Interviewer: The target is a B12 binding domain-containing protein from Desulfofustis glycolicus: MTENVHKCSMISEDVYDRYLEALLRGDSCTCLKIIDGLLDEQVRPIVMYVDLLQRSLYRIGELWEHNRVSVATEHLATTITERTLAAIYPTLSWPENGASR

The starting design is an 86-residue minibinder: SEEEIRRLREEAEEIEEQLEEAMAQRERIEEMLKEVKEKAEKADGEGREELEYLIMLLKQMLEIIEHYIEKAERMLEAIEEELEEQ

How does it sit?

Designer: The binder's second helix lays Leu54, Leu57 and Met61 along the target's helices, while its first helix adds polar contacts, including a salt bridge from Arg28 to target Glu82. All structures and outcomes here are computed, not measured.

Interviewer: Binder Leu51 touches target Tyr89, and binder Tyr53 rests on target Ile46 and Val50. Does p.Leu51Phe/p.Tyr53Ala make the binder stick better?

Designer: Yes, predicted binding improves, and this becomes the running best. Phe51 keeps the contact with target Tyr89. Ala53 meets target Ile46 and Tyr49, with a backbone hydrogen bond to target Gln54. A smaller side chain may let the helix settle closer, though this variant cannot separate the two substitutions.

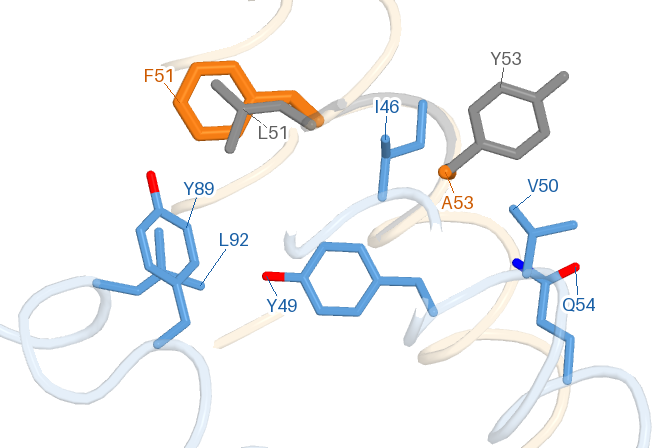
Close-up of p.Leu51Phe/p.Tyr53Ala, with old side chains gray, new ones orange, and target residues including Ile46, Gln54 and Tyr89 blue. Throughout, dashed lines are the polar contacts of just the one model drawn; the text follows the consensus of the predictions, so the two can differ.

Interviewer: Binder Arg28 pairs with target Glu82, and Ala53 sits against target Ile46 and Tyr49. Does p.Arg28Tyr/p.Ala53Gln gain or lose affinity?

Designer: It loses a great deal of predicted affinity. Tyr28 touches target Glu82 but cannot form the salt bridge, and Gln53 meets target Ile46 and Val50 without the backbone hydrogen bond. Either loss could matter.

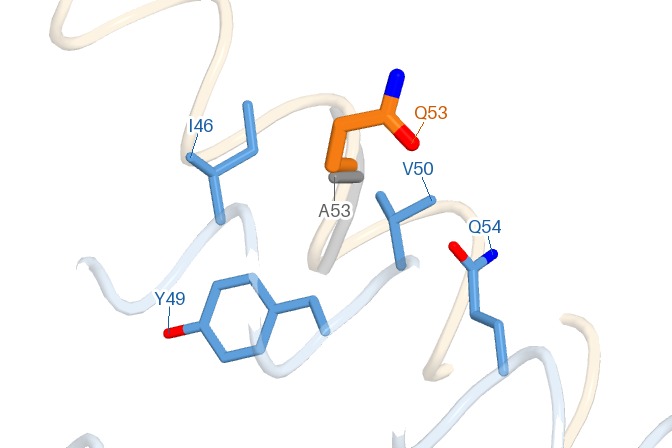
Substitution p.Ala53Gln beside target Ile46, Val50 and Gln54.

Interviewer: Binder Glu50 touches target Pro45, and Gln60 hydrogen-bonds to the backbone of target Gln54. What is expected of p.Glu50Asp/p.Gln60Met?

Designer: Likely comparable to the running best. Asp50 forms a salt bridge with target Arg44, and Met60 lies against target Gln54, Leu57 and Tyr58, perhaps offsetting the lost hydrogen bond.

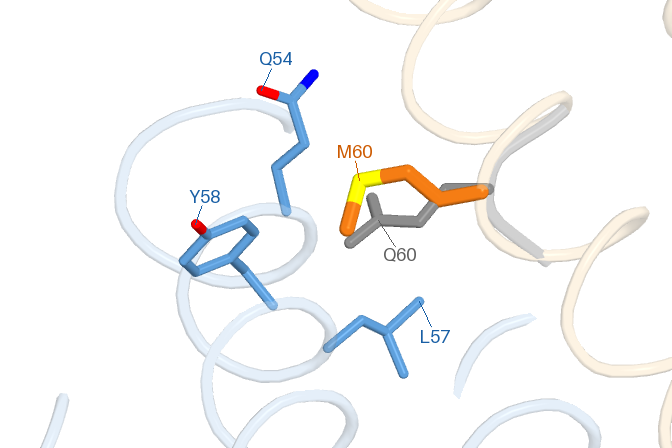
Substitution p.Gln60Met with target Gln54, Leu57 and Tyr58.

Interviewer: Binder Ala53 bonds to target Gln54, and binder Leu57 nestles among target Tyr49, Leu53, Gln54 and Leu85. Does binding survive p.Ala53Ile/p.Leu57Ile intact?

Designer: No, it is predicted to weaken. Ile53 adds target Val50 but loses the hydrogen bond, while Ile57 loses target Leu53 and Leu85. Isoleucine branches near the backbone, which may spoil a close fit.

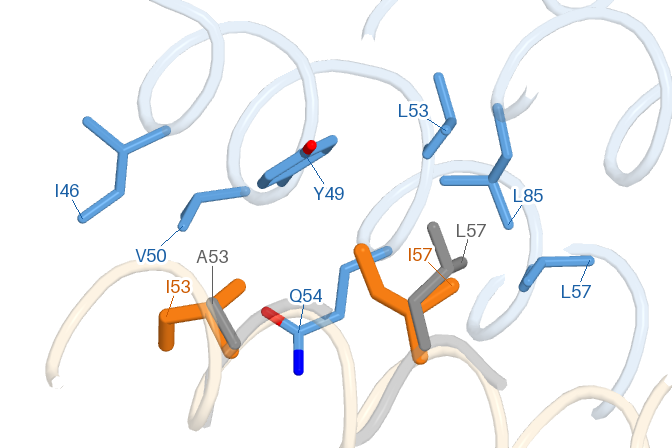
Substitutions p.Ala53Ile/p.Leu57Ile among target Ile46, Tyr49, Leu53 and Leu85.

Interviewer: Binder Leu19 makes no lasting contact, while Ile64 touches target Leu57 and Glu74. Is p.Leu19Gln/p.Ile64Lys a stronger or weaker binder?

Designer: Stronger in the prediction, and both substitutions carry forward. Lys64 keeps those contacts and adds a salt bridge to target Glu74. Its hydrocarbon stem and charged tip probably suit this mixed patch. Gln19 stays off the target, though it could contribute indirectly.

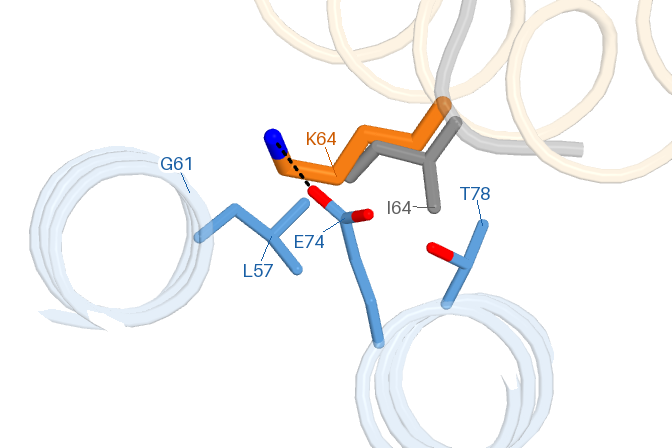
Substitution p.Ile64Lys near target Leu57 and Glu74.

Interviewer: Binder Lys39 grazes target Tyr89, and Leu58 grazes target Leu85. Is binding better after p.Lys39Tyr/p.Leu58Ile, or not?

Designer: Not better; it is modelled as worse. Tyr39 reaches target Trp94 and Pro95, and Ile58 still skims target Leu85. These contacts do not explain the decline.

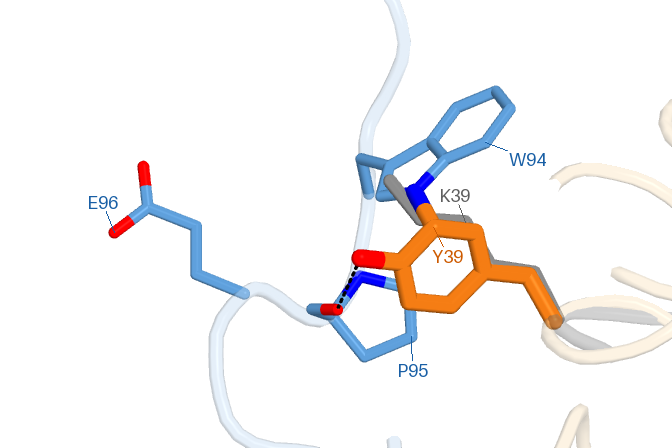
Substitution p.Lys39Tyr near target Trp94 and Pro95, with the old binder laid onto the new pose.

Interviewer: Binder Glu35 brushes target Thr91 and Leu92, and Glu50 rests on target Pro45 and Ile46. Does p.Glu35Arg/p.Glu50Ser improve the grip?

Designer: No, predicted binding stays roughly where it was. Arg35 hydrogen-bonds to the backbone of target Leu92 and Ser93, while Ser50 only skims target Ile46 and Tyr49. Gain and loss may cancel.

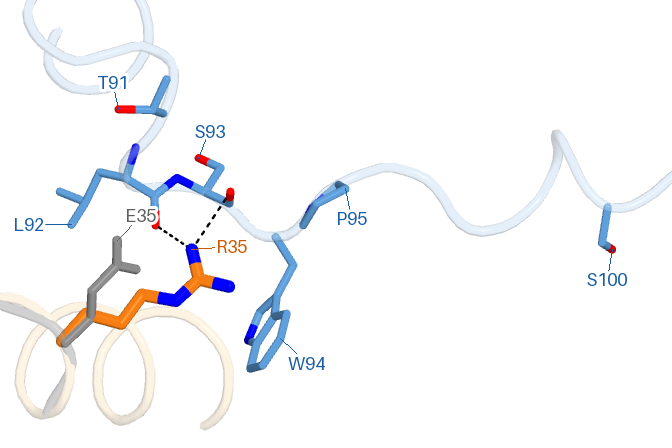
Substitution p.Glu35Arg beside target Leu92 and Ser93.

Interviewer: Binder Gln60 bonds to target Gln54, while His67 touches target Trp64 and hydrogen-bonds to target Glu74. Tell me whether p.Gln60Met/p.His67Asn gains or loses affinity.

Designer: Neither; computed affinity is about unchanged. Met60 lies along target Gln54, Leu57 and Tyr58, and Asn67 makes no stable contact. The histidine seems dispensable, unless methionine compensates.

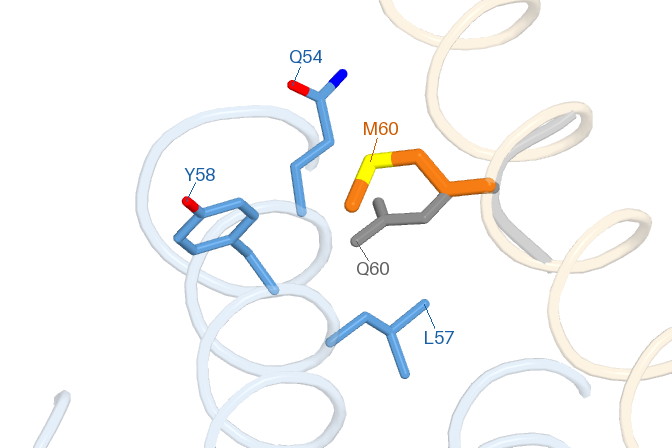
Substitution p.Gln60Met against target Gln54, Leu57 and Tyr58.

Interviewer: Binder Leu57 contacts target Tyr49, Leu53, Gln54 and Leu85, and Tyr68 covers target Val71 and His75. What is the expected outcome of p.Leu57Ile/p.Tyr68Asp?

Designer: Likely severely impaired. Ile57 keeps the same partners, but Asp68 loses target His75 and brings a negative charge near target Glu74. The binder's Lys64 salt bridge and Ala53 hydrogen bond both vanish. Repulsion is plausible, though isoleucine may share the blame.

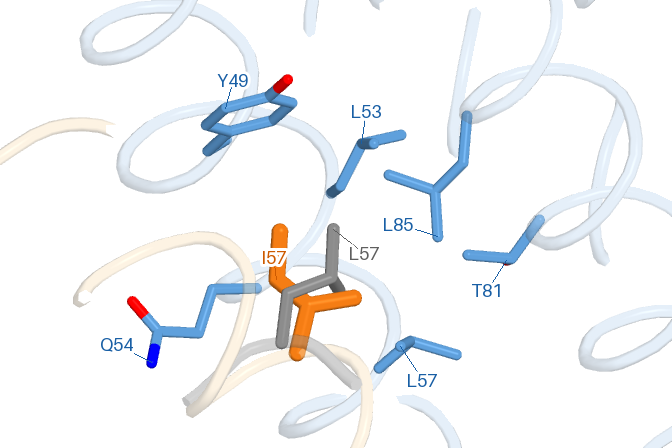
Substitution p.Leu57Ile among target Tyr49, Leu53 and Leu85.

Interviewer: Binder Ala53 and Gln60 both hydrogen-bond with target Gln54. Does binding survive p.Ala53Ser/p.Gln60Met?

Designer: Yes, it is predicted to stay intact. Ser53 keeps the backbone bond and the contacts with target Ile46 and Tyr49, presumably because it is small too. Met60 again trades a hydrogen bond for packing.

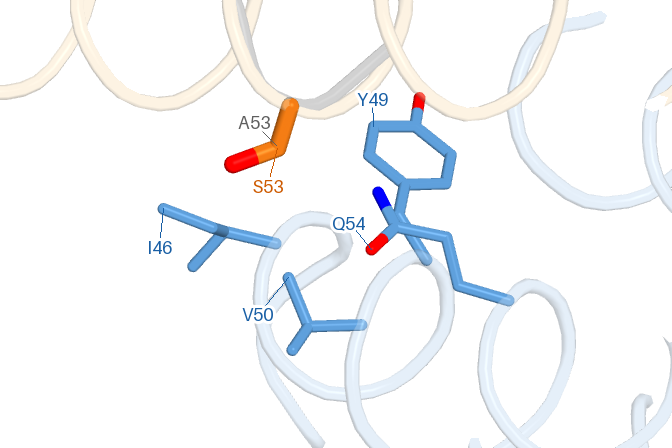
Substitution p.Ala53Ser with target Ile46, Tyr49 and Gln54.

Interviewer: Binder Glu50 touches target Pro45 and Ile46, and Leu54 sits among target Tyr49, Leu85 and Tyr89. Is p.Glu50Ala/p.Leu54Glu stronger or weaker than the running best?

Designer: Far weaker, by prediction, with no reliable placement from which to read contacts. Burying a charge in that hydrophobic patch would probably be costly.

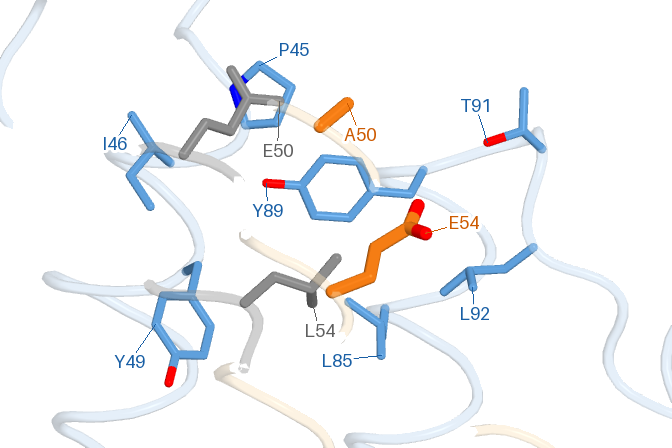
Substitutions p.Glu50Ala/p.Leu54Glu with target Pro45, Tyr49, Leu85 and Tyr89.

Interviewer: Binder Glu50 lies against target Pro45, and binder Leu57 reaches target Leu53 and Leu85. Is binding better after p.Glu50Arg/p.Leu57Phe?

Designer: No, it is computed to be much worse, and how the binder docks is uncertain. The rigid ring may crowd a space that fits leucine, but arginine could also contribute.

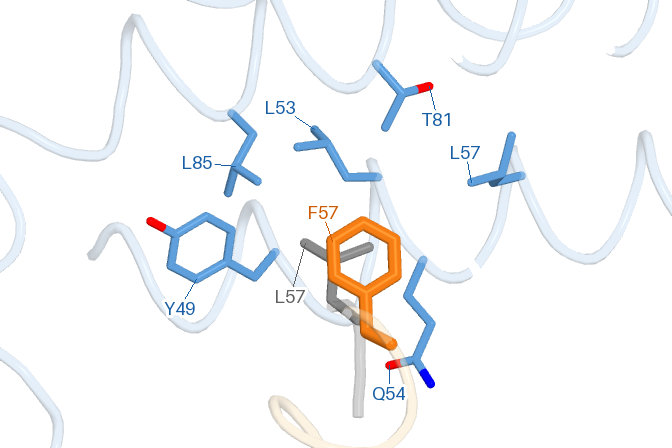
Substitution p.Leu57Phe with target Tyr49, Leu53 and Leu85.

Interviewer: Binder Arg28 pairs with target Glu82, and Ile65 touches target Thr78. Does p.Arg28Ile/p.Ile65Leu help it stick?

Designer: No, it makes predicted binding worse. Leu65 still meets target Thr78, whereas Ile28 hardly reaches target Glu82, so the lost salt bridge is the likelier cause.

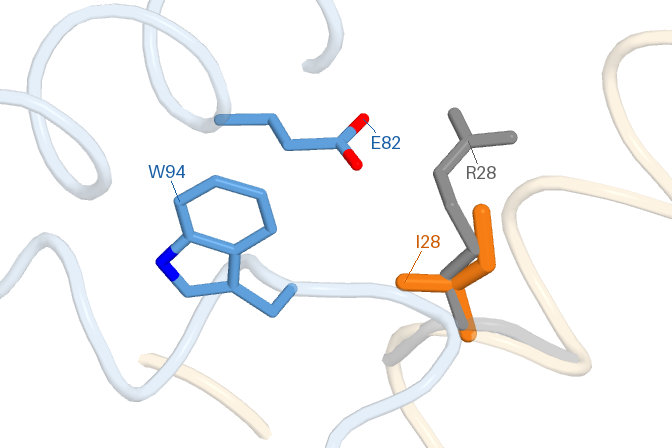
Substitution p.Arg28Ile near target Glu82 and Trp94.

Interviewer: Binder Gln25 hydrogen-bonds to target Glu82, and Met61 spans target Thr78, Thr81 and Glu82. Does p.Gln25Met/p.Met61Pro gain or lose affinity?

Designer: It loses heavily in the prediction, and no dependable pose emerges. Proline lacks the backbone hydrogen a helix needs and probably distorts the second helix, while Met25 gives up glutamine's polar tip.

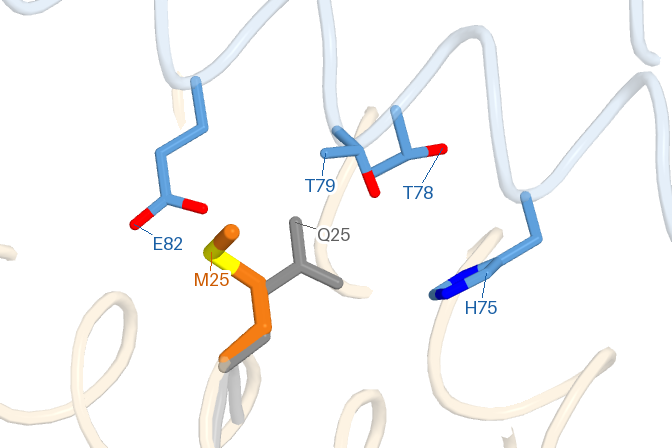
Substitution p.Gln25Met near target Thr79 and Glu82, with the variant laid onto the earlier design's pose.

Interviewer: Binder Ile29 touches target Glu82, and binder Leu57 sits by target Tyr49, Leu53 and Leu85. Report the expected outcome of p.Ile29Met/p.Leu57Phe.

Designer: Likely greatly impaired. Met29 keeps its partner, but Phe57 leaves target Tyr49 and picks up target Leu57 and Thr81. Binder Ala53 and Gln60 lose their hydrogen bonds to target Gln54, suggesting that the ring displaces the helix.

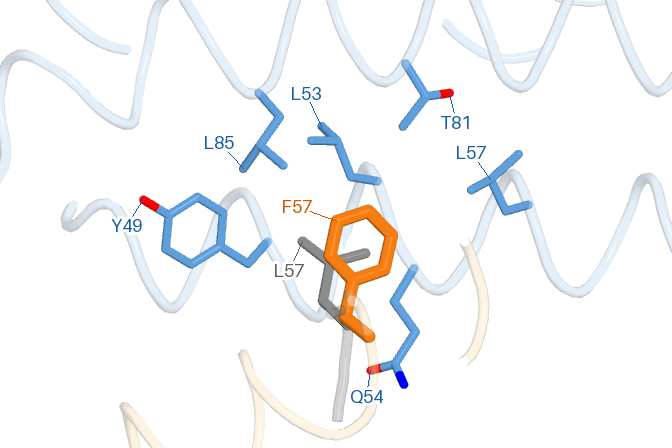
Substitution p.Leu57Phe among target Tyr49, Gln54, Leu57 and Thr81.

Interviewer: Binder Lys39 brushes target Tyr89, and Leu54 contacts target Tyr49, Leu85 and Tyr89. Does binding come through p.Lys39Gln/p.Leu54Trp intact?

Designer: No, modelled binding weakens sharply. Gln39 has no lasting contact. Trp54 keeps leucine's partners and adds target Leu92, yet binder Leu57 loses target Tyr49, and binder Lys71 loses target Trp64. The extra bulk may unseat the helix.

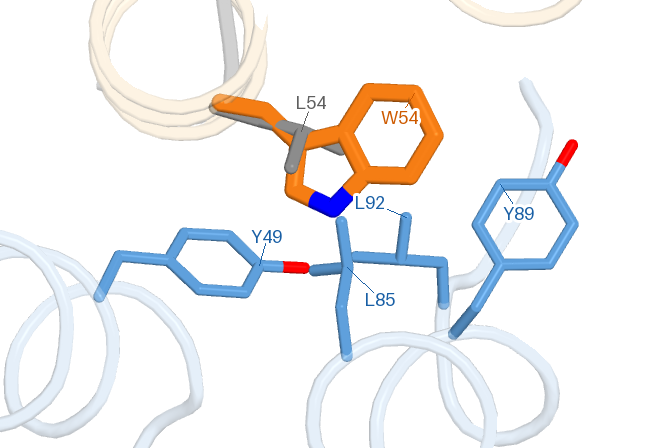
Substitution p.Leu54Trp beside target Tyr49, Leu85, Tyr89 and Leu92.

Interviewer: Binder Ala53 bonds to target Gln54, and Leu58 skims target Leu85. Is p.Ala53Met/p.Leu58His stronger or weaker?

Designer: Much weaker, as predicted. Met53 meets target Ile46 and Val50 but lacks the backbone bond, like the other larger residues there. His58 still only grazes target Leu85, though its polarity might disturb the binder's own packing.

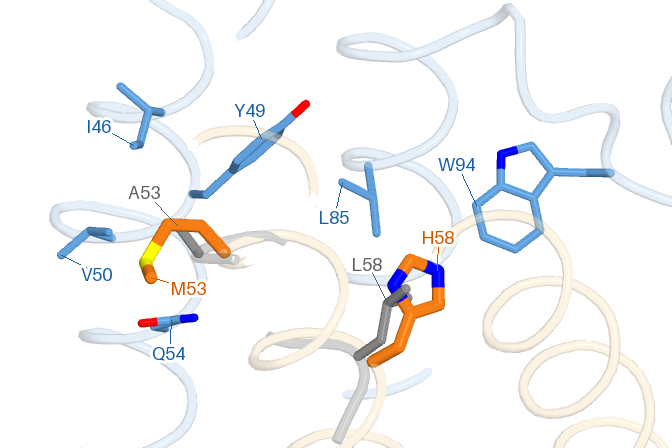
Substitutions p.Ala53Met/p.Leu58His with target Ile46, Val50 and Leu85.

Interviewer: Binder Phe51 touches target Tyr89, and Glu66 has no regular target partner. Is binding better after p.Phe51Leu/p.Glu66Asp, or not?

Designer: Not better; the prediction is about unchanged. Neither new residue holds a target contact. Since restoring leucine costs so little, the earlier gain probably comes from p.Tyr53Ala.

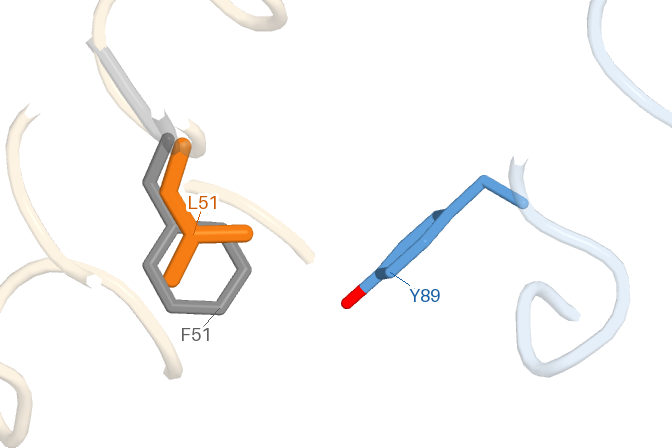
Substitution p.Phe51Leu beside target Tyr89.

Interviewer: Binder Arg28 pairs with target Glu82, and Leu54 rests among target Tyr49, Leu85 and Tyr89. Does p.Arg28His/p.Leu54Arg make it stick better?

Designer: No, predicted binding is far worse, with no trustworthy pose. Arginine probably puts a charge into the hydrophobic patch, while the shorter, mostly neutral histidine is unlikely to preserve the salt bridge.

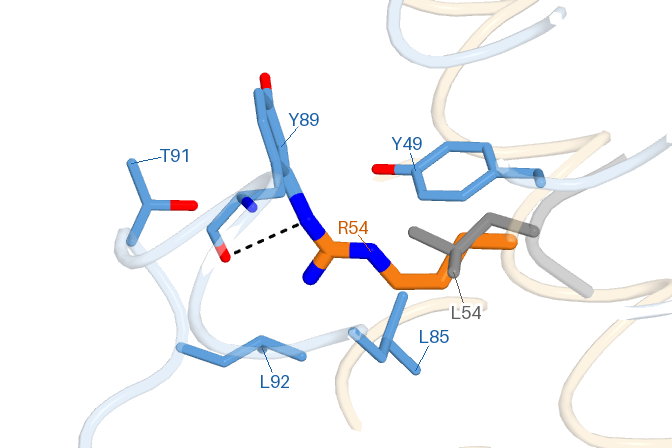
Substitution p.Leu54Arg with target Tyr49, Leu85 and Tyr89.

Interviewer: Which design is best overall?

Designer: The one carrying p.Leu19Gln/p.Leu51Phe/p.Tyr53Ala/p.Ile64Lys, which has a confidently modelled interface and is predicted to bind far better than the start: SEEEIRRLREEAEEIEEQQEEAMAQRERIEEMLKEVKEKAEKADGEGREEFEALIMLLKQMLEKIEHYIEKAERMLEAIEEELEEQ

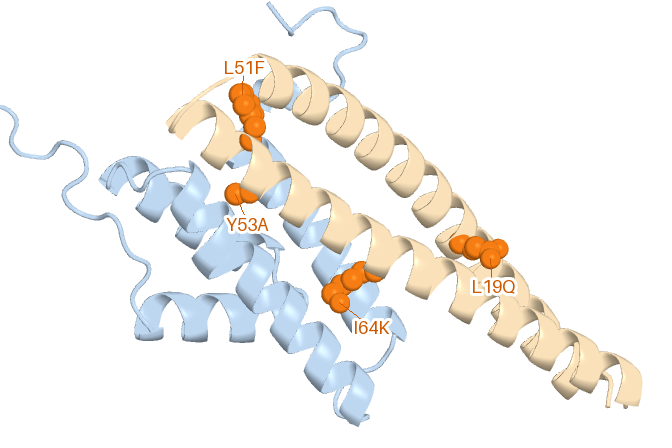
The whole final complex, target pale blue and binder pale orange, with side chains that differ from the start as orange spheres.

Interviewer: What does this target want from a binder?

Designer: The predictions favor leucines at binder positions 54 and 57, facing the hydrophobic surface around target Tyr49 and Leu85, with a small alanine or serine at binder position 53. They also favor positive side chains opposite the target's acids: Arg28 for target Glu82 and Lys64 for target Glu74. Binder Met61 and Tyr68 look worth keeping, while positions 35, 50, 51, 60, 66 and 67 tolerate some change.

Because the substitutions come in pairs, blame for any single one is an inference. Still, the predictions argue against large side chains at binder position 53, charge or extra bulk at 54, phenylalanine or isoleucine at 57, proline within the contact helix, and a negative charge near target Glu74.